Researcher: The target is an NAD(P)H-dependent oxidoreductase from Pseudomonadota.

Target sequence: MQALIVVAHPDQGSFTHAAAGEVARAIVEAGHQVERVDLCEEGFDPRFGAADLALFRSGAALPDDVLAEQRRLDRADALVLVYPIYWWSFPAILKGWIDRVFTSGWAYAERPDGSLEKKLGHLDVHLLAVGGANLRTFARHGYFAAMRTQIDHGIFDYVGAPVRSSELLLHPEAGFPDTALATARRIGQQVFA

Starting minibinder: DDDDEEDDIMLGLEIISDYRRYGKNVVSPSVLEILLEFLAESDSEEARKMLAELAEILEDARR

This is the structural model for those sequences.
Amino acid sequence: MQALIVVAHPDQGSFTHAAAGEVARAIVEAGHQVERVDLCEEGFDPRFGAADLALFRSGAALPDDVLAEQRRLDRADALVLVYPIYWWSFPAILKGWIDRVFTSGWAYAERPDGSLEKKLGHLDVHLLAVGGANLRTFARHGYFAAMRTQIDHGIFDYVGAPVRSSELLLHPEAGFPDTALATARRIGQQVFA
Amino acid sequence: DDDDEEDDIMLGLEIISDYRRYGKNVVSPSVLEILLEFLAESDSEEARKMLAELAEILEDARR
């Protein structure tokens, strides 16, 4: 089987990239294939522009970069997102990847009876979010629930892609980084288990 | 302190609600381990009840 690992951190020496490496290594050691995407290094354009809007409104042709990303996802049995939490959410480059890539007609569609067709039910999802605040900051401000609502449920449940793991890995908490790297390795072992 | 416990309880309620609605896979075992330690430091009946329920959720998430 094949996993697509999408990493959204500008520093290749970051913990975020180290965690993605642990996931990738564990998947390969289990006898499966990995395709890695570094959105920042590739310079993925997160801006939803006129071409994206024309596609959304009128079914215009897919932009070439969107089609390329959809082909990466079409090859994958699992999607692993590894990202820093910026402003209590996805970093802009990852959010823009979702905005532009998860198009109507590919990720979801309206059936003739008006009901929602969820088109990504074959794609297992694993989320590794890396945060710089302690857990009580997330608790105090409701950030944990807000992220679950907007991301796990509002994106992946909406398109039918089952979330199989969703971890919040926090720099200030005890045992970091070793416990967080162990979590990343365990997720990689479980992706196709 | 009392503000910390209130934060811990509210997070616990959010996790329980999310688990009941969406199942074990949306649960973060890493978050639960931390929260269980915080709740174990409290003598309140509310924290003890919360700890017991979250411990069952953590066990389910690990299966």
């Amino acid at each position: 089987m094949q996993a697509l690992i999408v990493v959204a951190h500008p520093d290749q020496g970051s913990f975020t990239h180290a965690a993605a490496g642990e996931v990738a290594r564990a998947i390969v050691e289990a006898g499966h294939q990995v395709e890695r995407v570094d959105l920042c290094e590739e310079g993925f354009d997160p801006r939803f522009g006129a071409a994206d809007l024309a596609l959304f409104r009128s079914g215009a042709a897919l932009p070439d970069d969107v089609l390329a990303e959809q082909r990466r996802l079409d090859r994958a049995d699992a999607l692993v997102l590894v990202y820093p939490i910026y402003w209590w959410s996805f970093p802009a480059i990852l959010k823009g990847w979702i905005d532009r890539v998860f198009t109507s007609g590919w990720a979801y569609a309206e059936r003739p009876d008006g009901s929602l067709e969820k088109k990504l039910g074959h794609l297992d999802v694993h989320l590794l979010a890396v945060g710089g605040a302690n857990l009580r900051t997330f608790a105090r401000h409701g950030y944990f629930a807000a992220m679950r609502t907007q991301i796990d449920h509002g994106i992946f449940d909406y398109v039918g892609a089952p979330v199989r793991s969703s971890e919040l890995l926090l720099h200030p908490e005890a045992g970091f980084p070793d416990t967080a790297l162990a979590t990343a390795r365990r997720i990689g072992q479980q992706v196709f288990a | 302190d009392d503000d910390d416990e209130e934060d811990d309880i509210m997070l616990g309620l959010e996790i329980i609600s999310d688990y009941r609605r969406y199942g074990k896979n949306v649960v973060s075992p890493s978050v639960l381990e931390i929260l269980l330690e915080f709740l174990a430091e409290s003598d309140s009946e509310e924290a003890r009840k919360m700890l017991a329920e979250l411990a069952e959720i953590l066990e389910d998430a690990r299966r």

Modeller: All structures and binding outcomes here are predictions from modelled interfaces, not measurements.

Researcher: What does D7L do in the binder's first helix?

Modeller: It gives a better predicted binder and becomes the parent, the design that further replacements build on. Aspartate forms a salt bridge with target R140; leucine gives that up but lies against R136, A139 and R140. The alanine and the arginines' hydrocarbon stems probably offer a nonpolar seat.

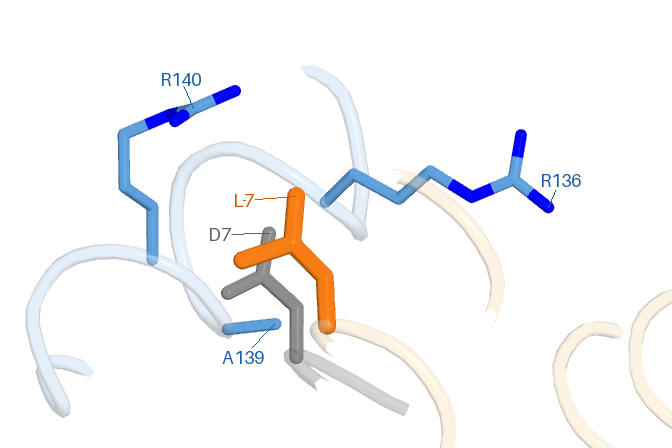
D7L beside target R136, A139 and R140, with the old side chain gray, the new one orange and target residues blue. The close-ups each come from a single predicted structure, whose polar contacts are dashed; the text goes by what most predictions agree on, which may be fewer bonds.

Researcher: And L7I at the same position?

Modeller: That variant is a poorer predicted binder, so leucine stays. Isoleucine reaches the same target residues, but contacts elsewhere lapse, including binder I15 against target F144. Branching nearer the backbone may shift how the helix sits.

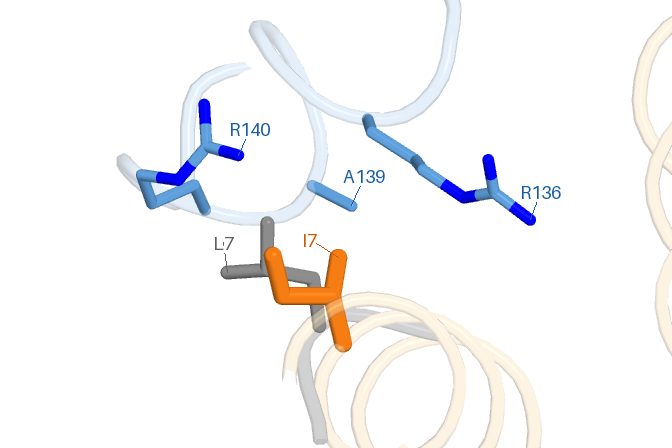
L7I with target R136, A139 and R140.

Researcher: What about V26H in the loop, with S30Q in the second helix?

Modeller: Together they make a far poorer predicted binder. Histidine meets target H153 and V163, losing valine's contact with D152 and backbone hydrogen bond to R148. Glutamine reaches target L169 and T179 but drops serine's side-chain hydrogen bond to E167. Either replacement could be responsible.

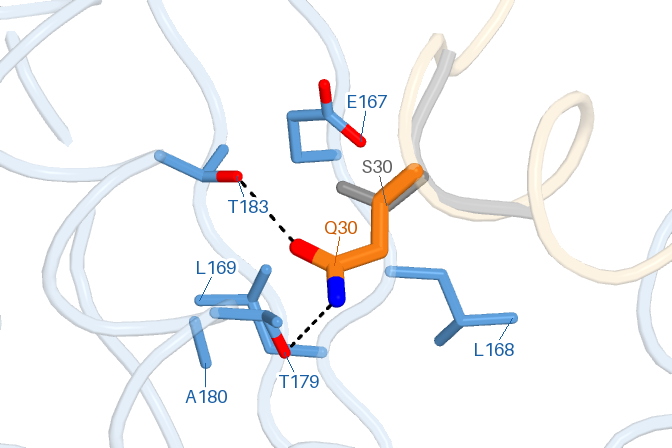
S30Q among target E167, L169, T179 and T183.

Researcher: Suppose I15L in the first helix accompanies I34Q in the second?

Modeller: The result is a far poorer predicted binder. Leucine still touches target F144, while glutamine keeps target E173 but loses L135. A polar amide may suit that nonpolar neighbour badly, though this pair cannot separate the two effects.

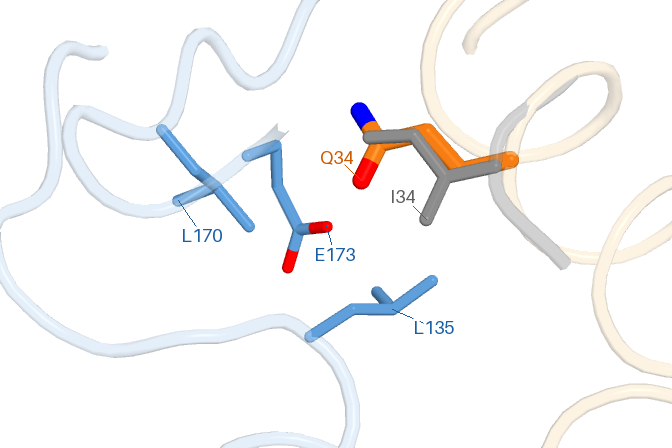
I34Q near target L135, L170 and E173.

Researcher: How does L11A, in the first helix, fare with V26H?

Modeller: Predicted binding is about unchanged, and the parent stays. Alanine hardly reaches target L135, A139 and F144, which leucine covers. Histidine here keeps the backbone bond to target R148 and adds a hydrogen bond to D152, while binder N25 pairs backbones with target S166. Gains in the loop may offset lost packing.

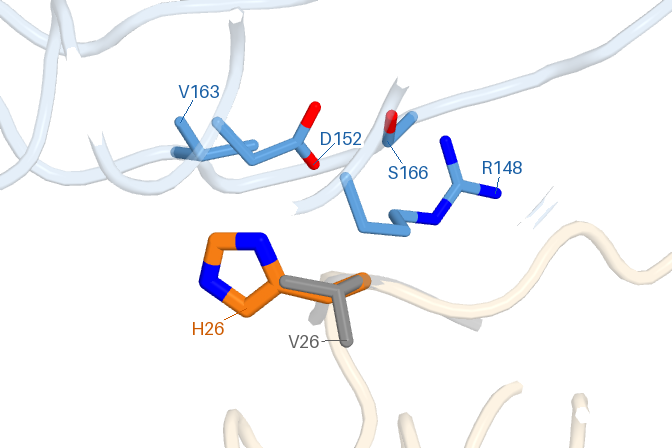
V26H with target R148, D152, V163 and S166.

Researcher: What happens with D8Q in the first helix plus S30R?

Modeller: This is a far poorer predicted binder. In the parent, binder D8 forms a salt bridge with target R136, and binder S30 hydrogen-bonds to target E167 and T183. The variant cannot be placed reliably, so there are no new contacts to explain the drop.

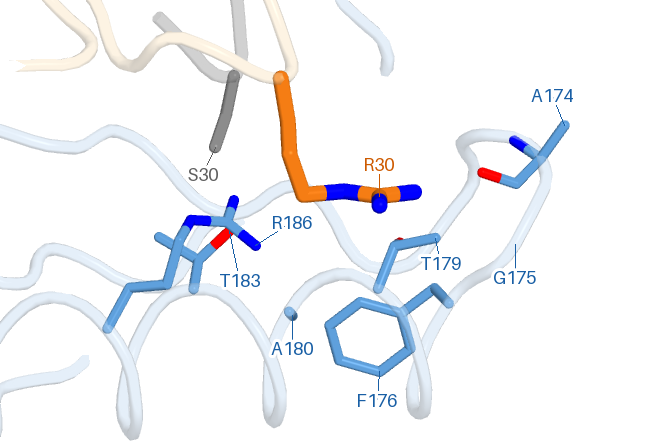
S30R, laid onto the parent's pose, near target T179, T183 and R186.

Researcher: And I34Q with F38A, both in the second helix?

Modeller: They yield a much poorer predicted binder. Both positions lose target L135. Glutamine still meets target E173, but alanine only grazes R136, where the phenylalanine ring rests in the parent. Stripping nonpolar surface from this helix face is the likely cost.

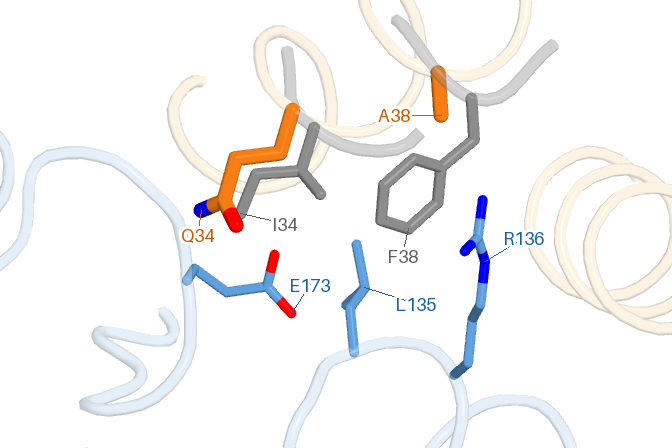
I34Q and F38A facing target L135, R136 and E173.

Researcher: What of P29T, at the start of that helix, with I34R?

Modeller: The variant is a far poorer predicted binder. Threonine hydrogen-bonds to target E167, which proline scarcely meets, and arginine forms a salt bridge with target E173 while still touching L135. However, the binder's first helix loses packing against target R136, F144 and A145. New polar bonds may not repay that loss, since polar groups must also shed water to pair.

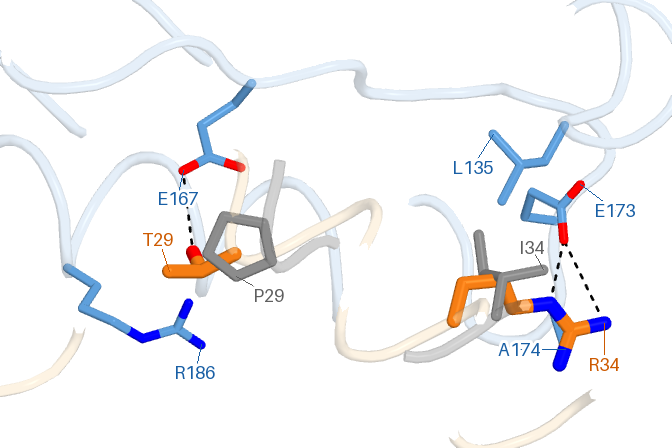
P29T and I34R with target L135, E167 and E173.

Researcher: How does F38H do alone?

Modeller: It is a poorer predicted binder. Histidine preserves the contact with target R136 but not with L135, suggesting that the site prefers phenylalanine's larger, less polar ring.

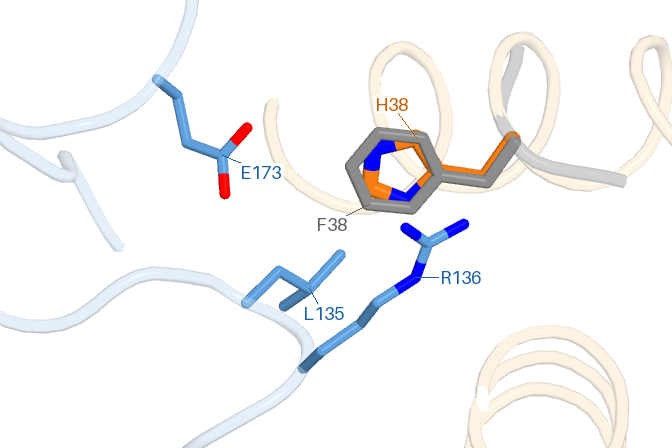
F38H beside target L135, R136 and E173.

Researcher: What do D8V and E14K do in the first helix?

Modeller: They produce a far poorer predicted binder. The parent uses these acids for a salt bridge to target R136 and packing on A145, respectively. No trustworthy pose emerges for the variant, so it is only a guess that the more positive helix suits this arginine-rich surface badly.

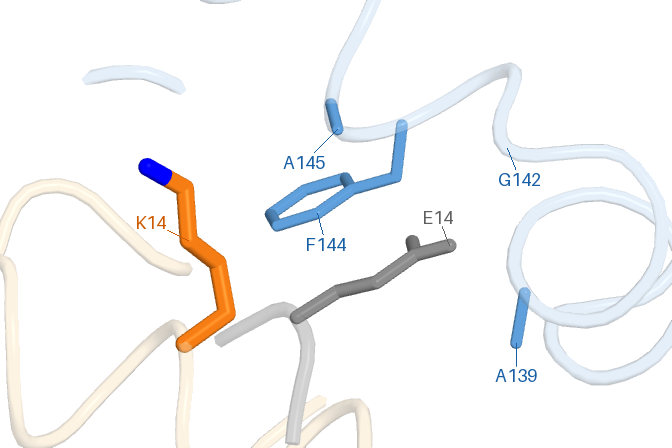
E14K near target A139, G142, F144 and A145.

Researcher: And I15L by itself?

Modeller: That alone makes a far poorer predicted binder. Either side chain touches target F144, but with leucine here, binder L11 loses F144 and binder L7 loses target R136. Isoleucine's shape may help seat its neighbours in a way that equal size and greasiness cannot.

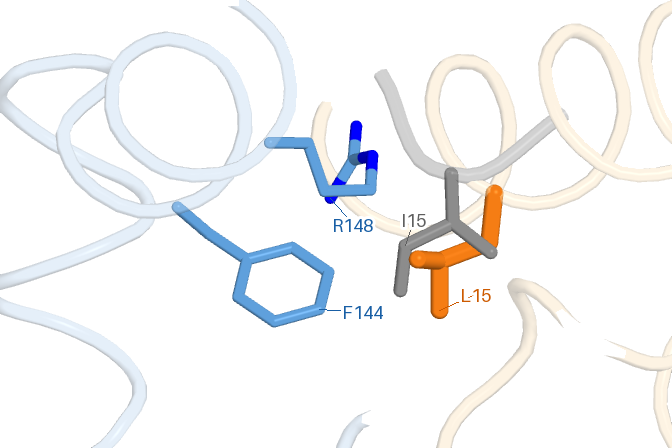
I15L with target F144 and R148.

Researcher: What about V27A in the loop together with S30T?

Modeller: A poorer predicted binder results. Binder position 27 has little contact either way. Threonine retains the side-chain hydrogen bonds to target E167 and T183, but the backbone bond to E167 disappears, as does binder N25's bond to target V163. Either replacement might nudge the loop out of register.

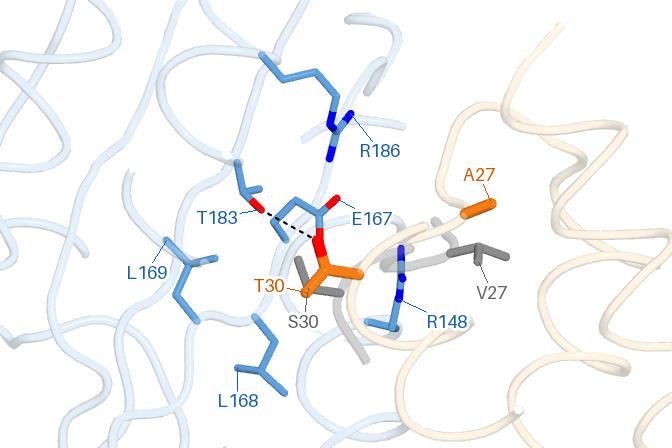
V27A and S30T among target R148, E167 and T183.

Researcher: Take D18A in the first helix and S28F in the loop. What follows?

Modeller: The pair is a much poorer predicted binder. Alanine still touches target R148, as aspartate does. Phenylalanine lies against target F144 and S166 but sacrifices serine's hydrogen bonds to E167 and the L168 backbone. Losing that hydroxyl is a plausible cause, though it is not isolated.

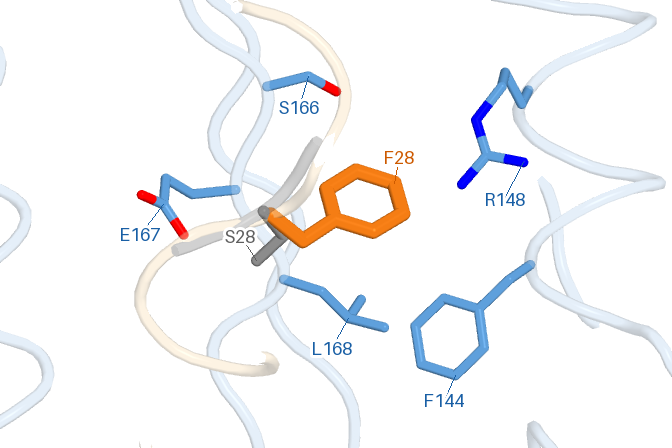
S28F with target F144, S166, E167 and L168.

Researcher: What does I34Q do on its own?

Modeller: It suffices to give a far poorer predicted binder. Here glutamine touches both target L135 and E173, just as isoleucine does, so the contacts explain little, although binder E14 loses target A145. Nonpolar character beside L135 probably matters more than simply reaching it.

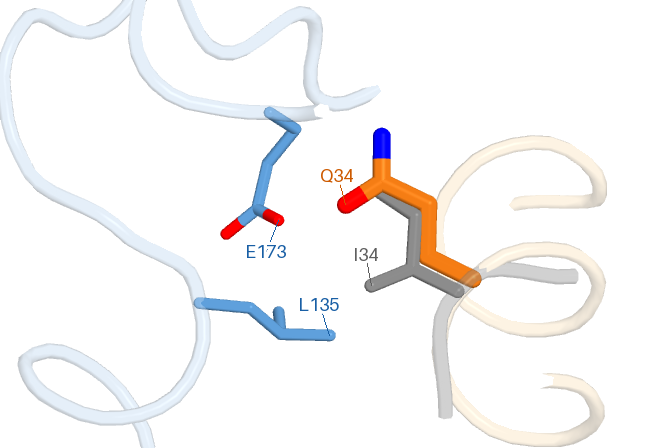
I34Q beside target L135 and E173.

Researcher: How about D18I combined with V26H?

Modeller: This variant is a far better predicted binder, and both replacements enter the parent. Isoleucine keeps aspartate's contact with target R148 and adds A145. Histidine holds the backbone bond to target R148, hydrogen-bonds to D152 and touches V163, while binder N25 pairs backbones with target S166. Broader nonpolar packing and a better-anchored loop may both contribute; neither replacement appears alone.

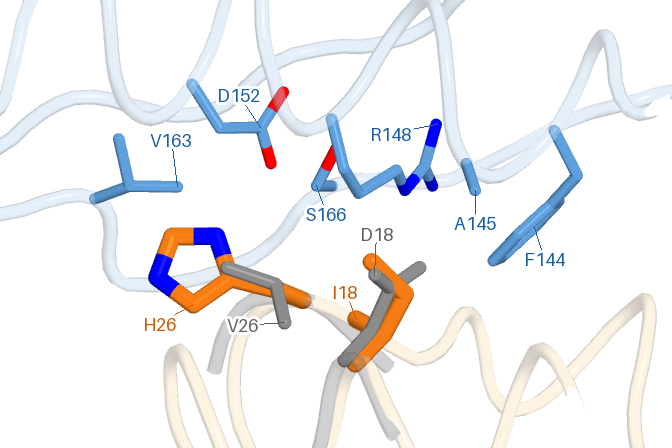
D18I and V26H with target A145, R148, D152 and V163.

Researcher: From that parent, what do I18M and H26Y do?

Modeller: They make a poorer predicted binder and are not kept. Methionine covers target A145 and R148 as isoleucine does. Tyrosine bonds to the backbone of target D152 and H153 in place of histidine's bond to the D152 side chain, and binder N25 loses its pairing with target S166. Methionine's flexibility or tyrosine's bulk could be the reason.

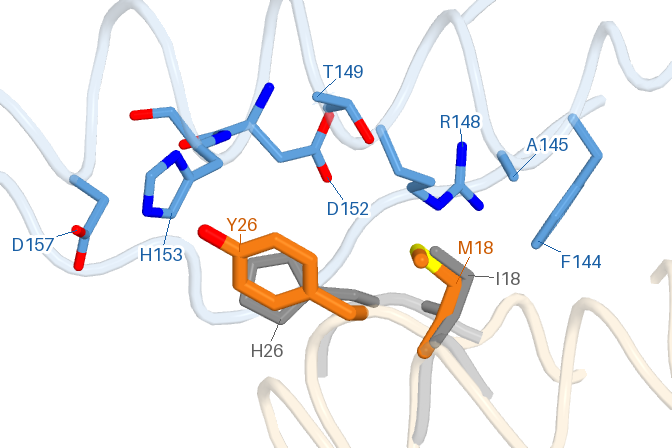
I18M and H26Y among target A145, R148, D152 and H153.

Researcher: And E14H with V27F?

Modeller: That combination is a far poorer predicted binder. In the parent, binder E14 hydrogen-bonds to the backbone of target A145, and binder V27 only brushes target F144. The variant's placement is too uncertain to show what either new ring does.

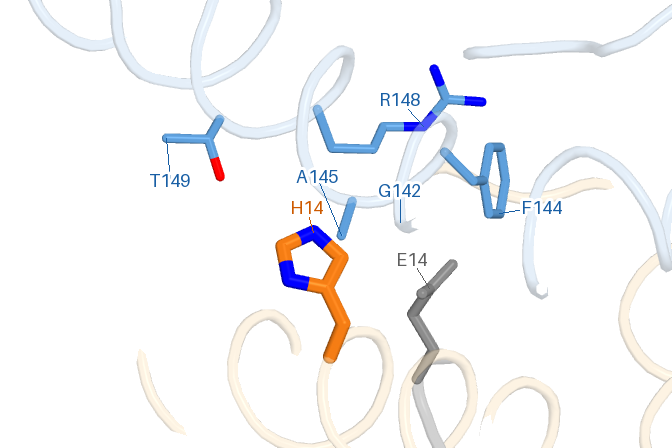
E14H near target G142, F144, A145 and R148.

Researcher: Which design is best overall?

Modeller: The one carrying D7L, D18I and V26H. It is a far better predicted binder than the start, with a confidently modelled interface.

Final sequence: DDDDEELDIMLGLEIISIYRRYGKNHVSPSVLEILLEFLAESDSEEARKMLAELAEILEDARR

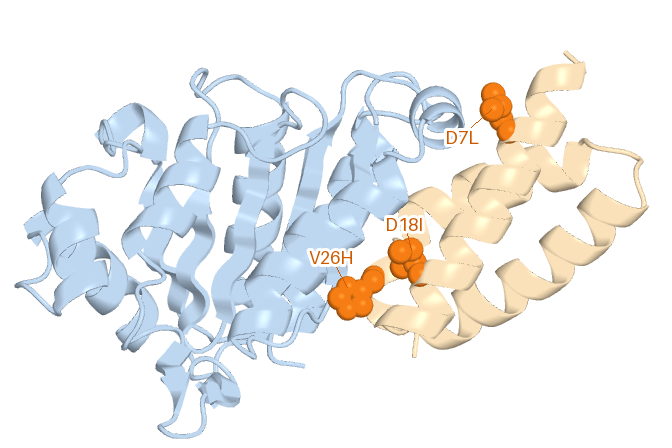
The final complex, with the target pale blue, the binder pale orange and the side chains changed by D7L, D18I and V26H as orange spheres.

Researcher: What does this target want from a binder?

Modeller: The predictions favor nonpolar cover over target L135, A139 and F144, supplied by binder L11, I15, V31, I34 and F38. They also favor leucine at binder position 7, against target R136 and R140, and isoleucine at 18, against target A145 and R148, the latter in company with histidine at 26 bonding to target D152. A target arginine can thus serve as a packing surface, while binder D3, D4 and D8 still supply salt bridges to target R136 and R140.

Along the target's strand, the favored design pairs the backbone of binder N25 with target S166 and keeps small serines at binder positions 28 and 30 to hydrogen-bond with target E167.

The predictions argue against polar replacements at binder positions 34 and 38, and against interchanging leucine and isoleucine at 7 or 15. Larger residues at 28 or 30 and loss of the acids at 8 or 14 also look unfavorable, though that evidence comes only from paired replacements.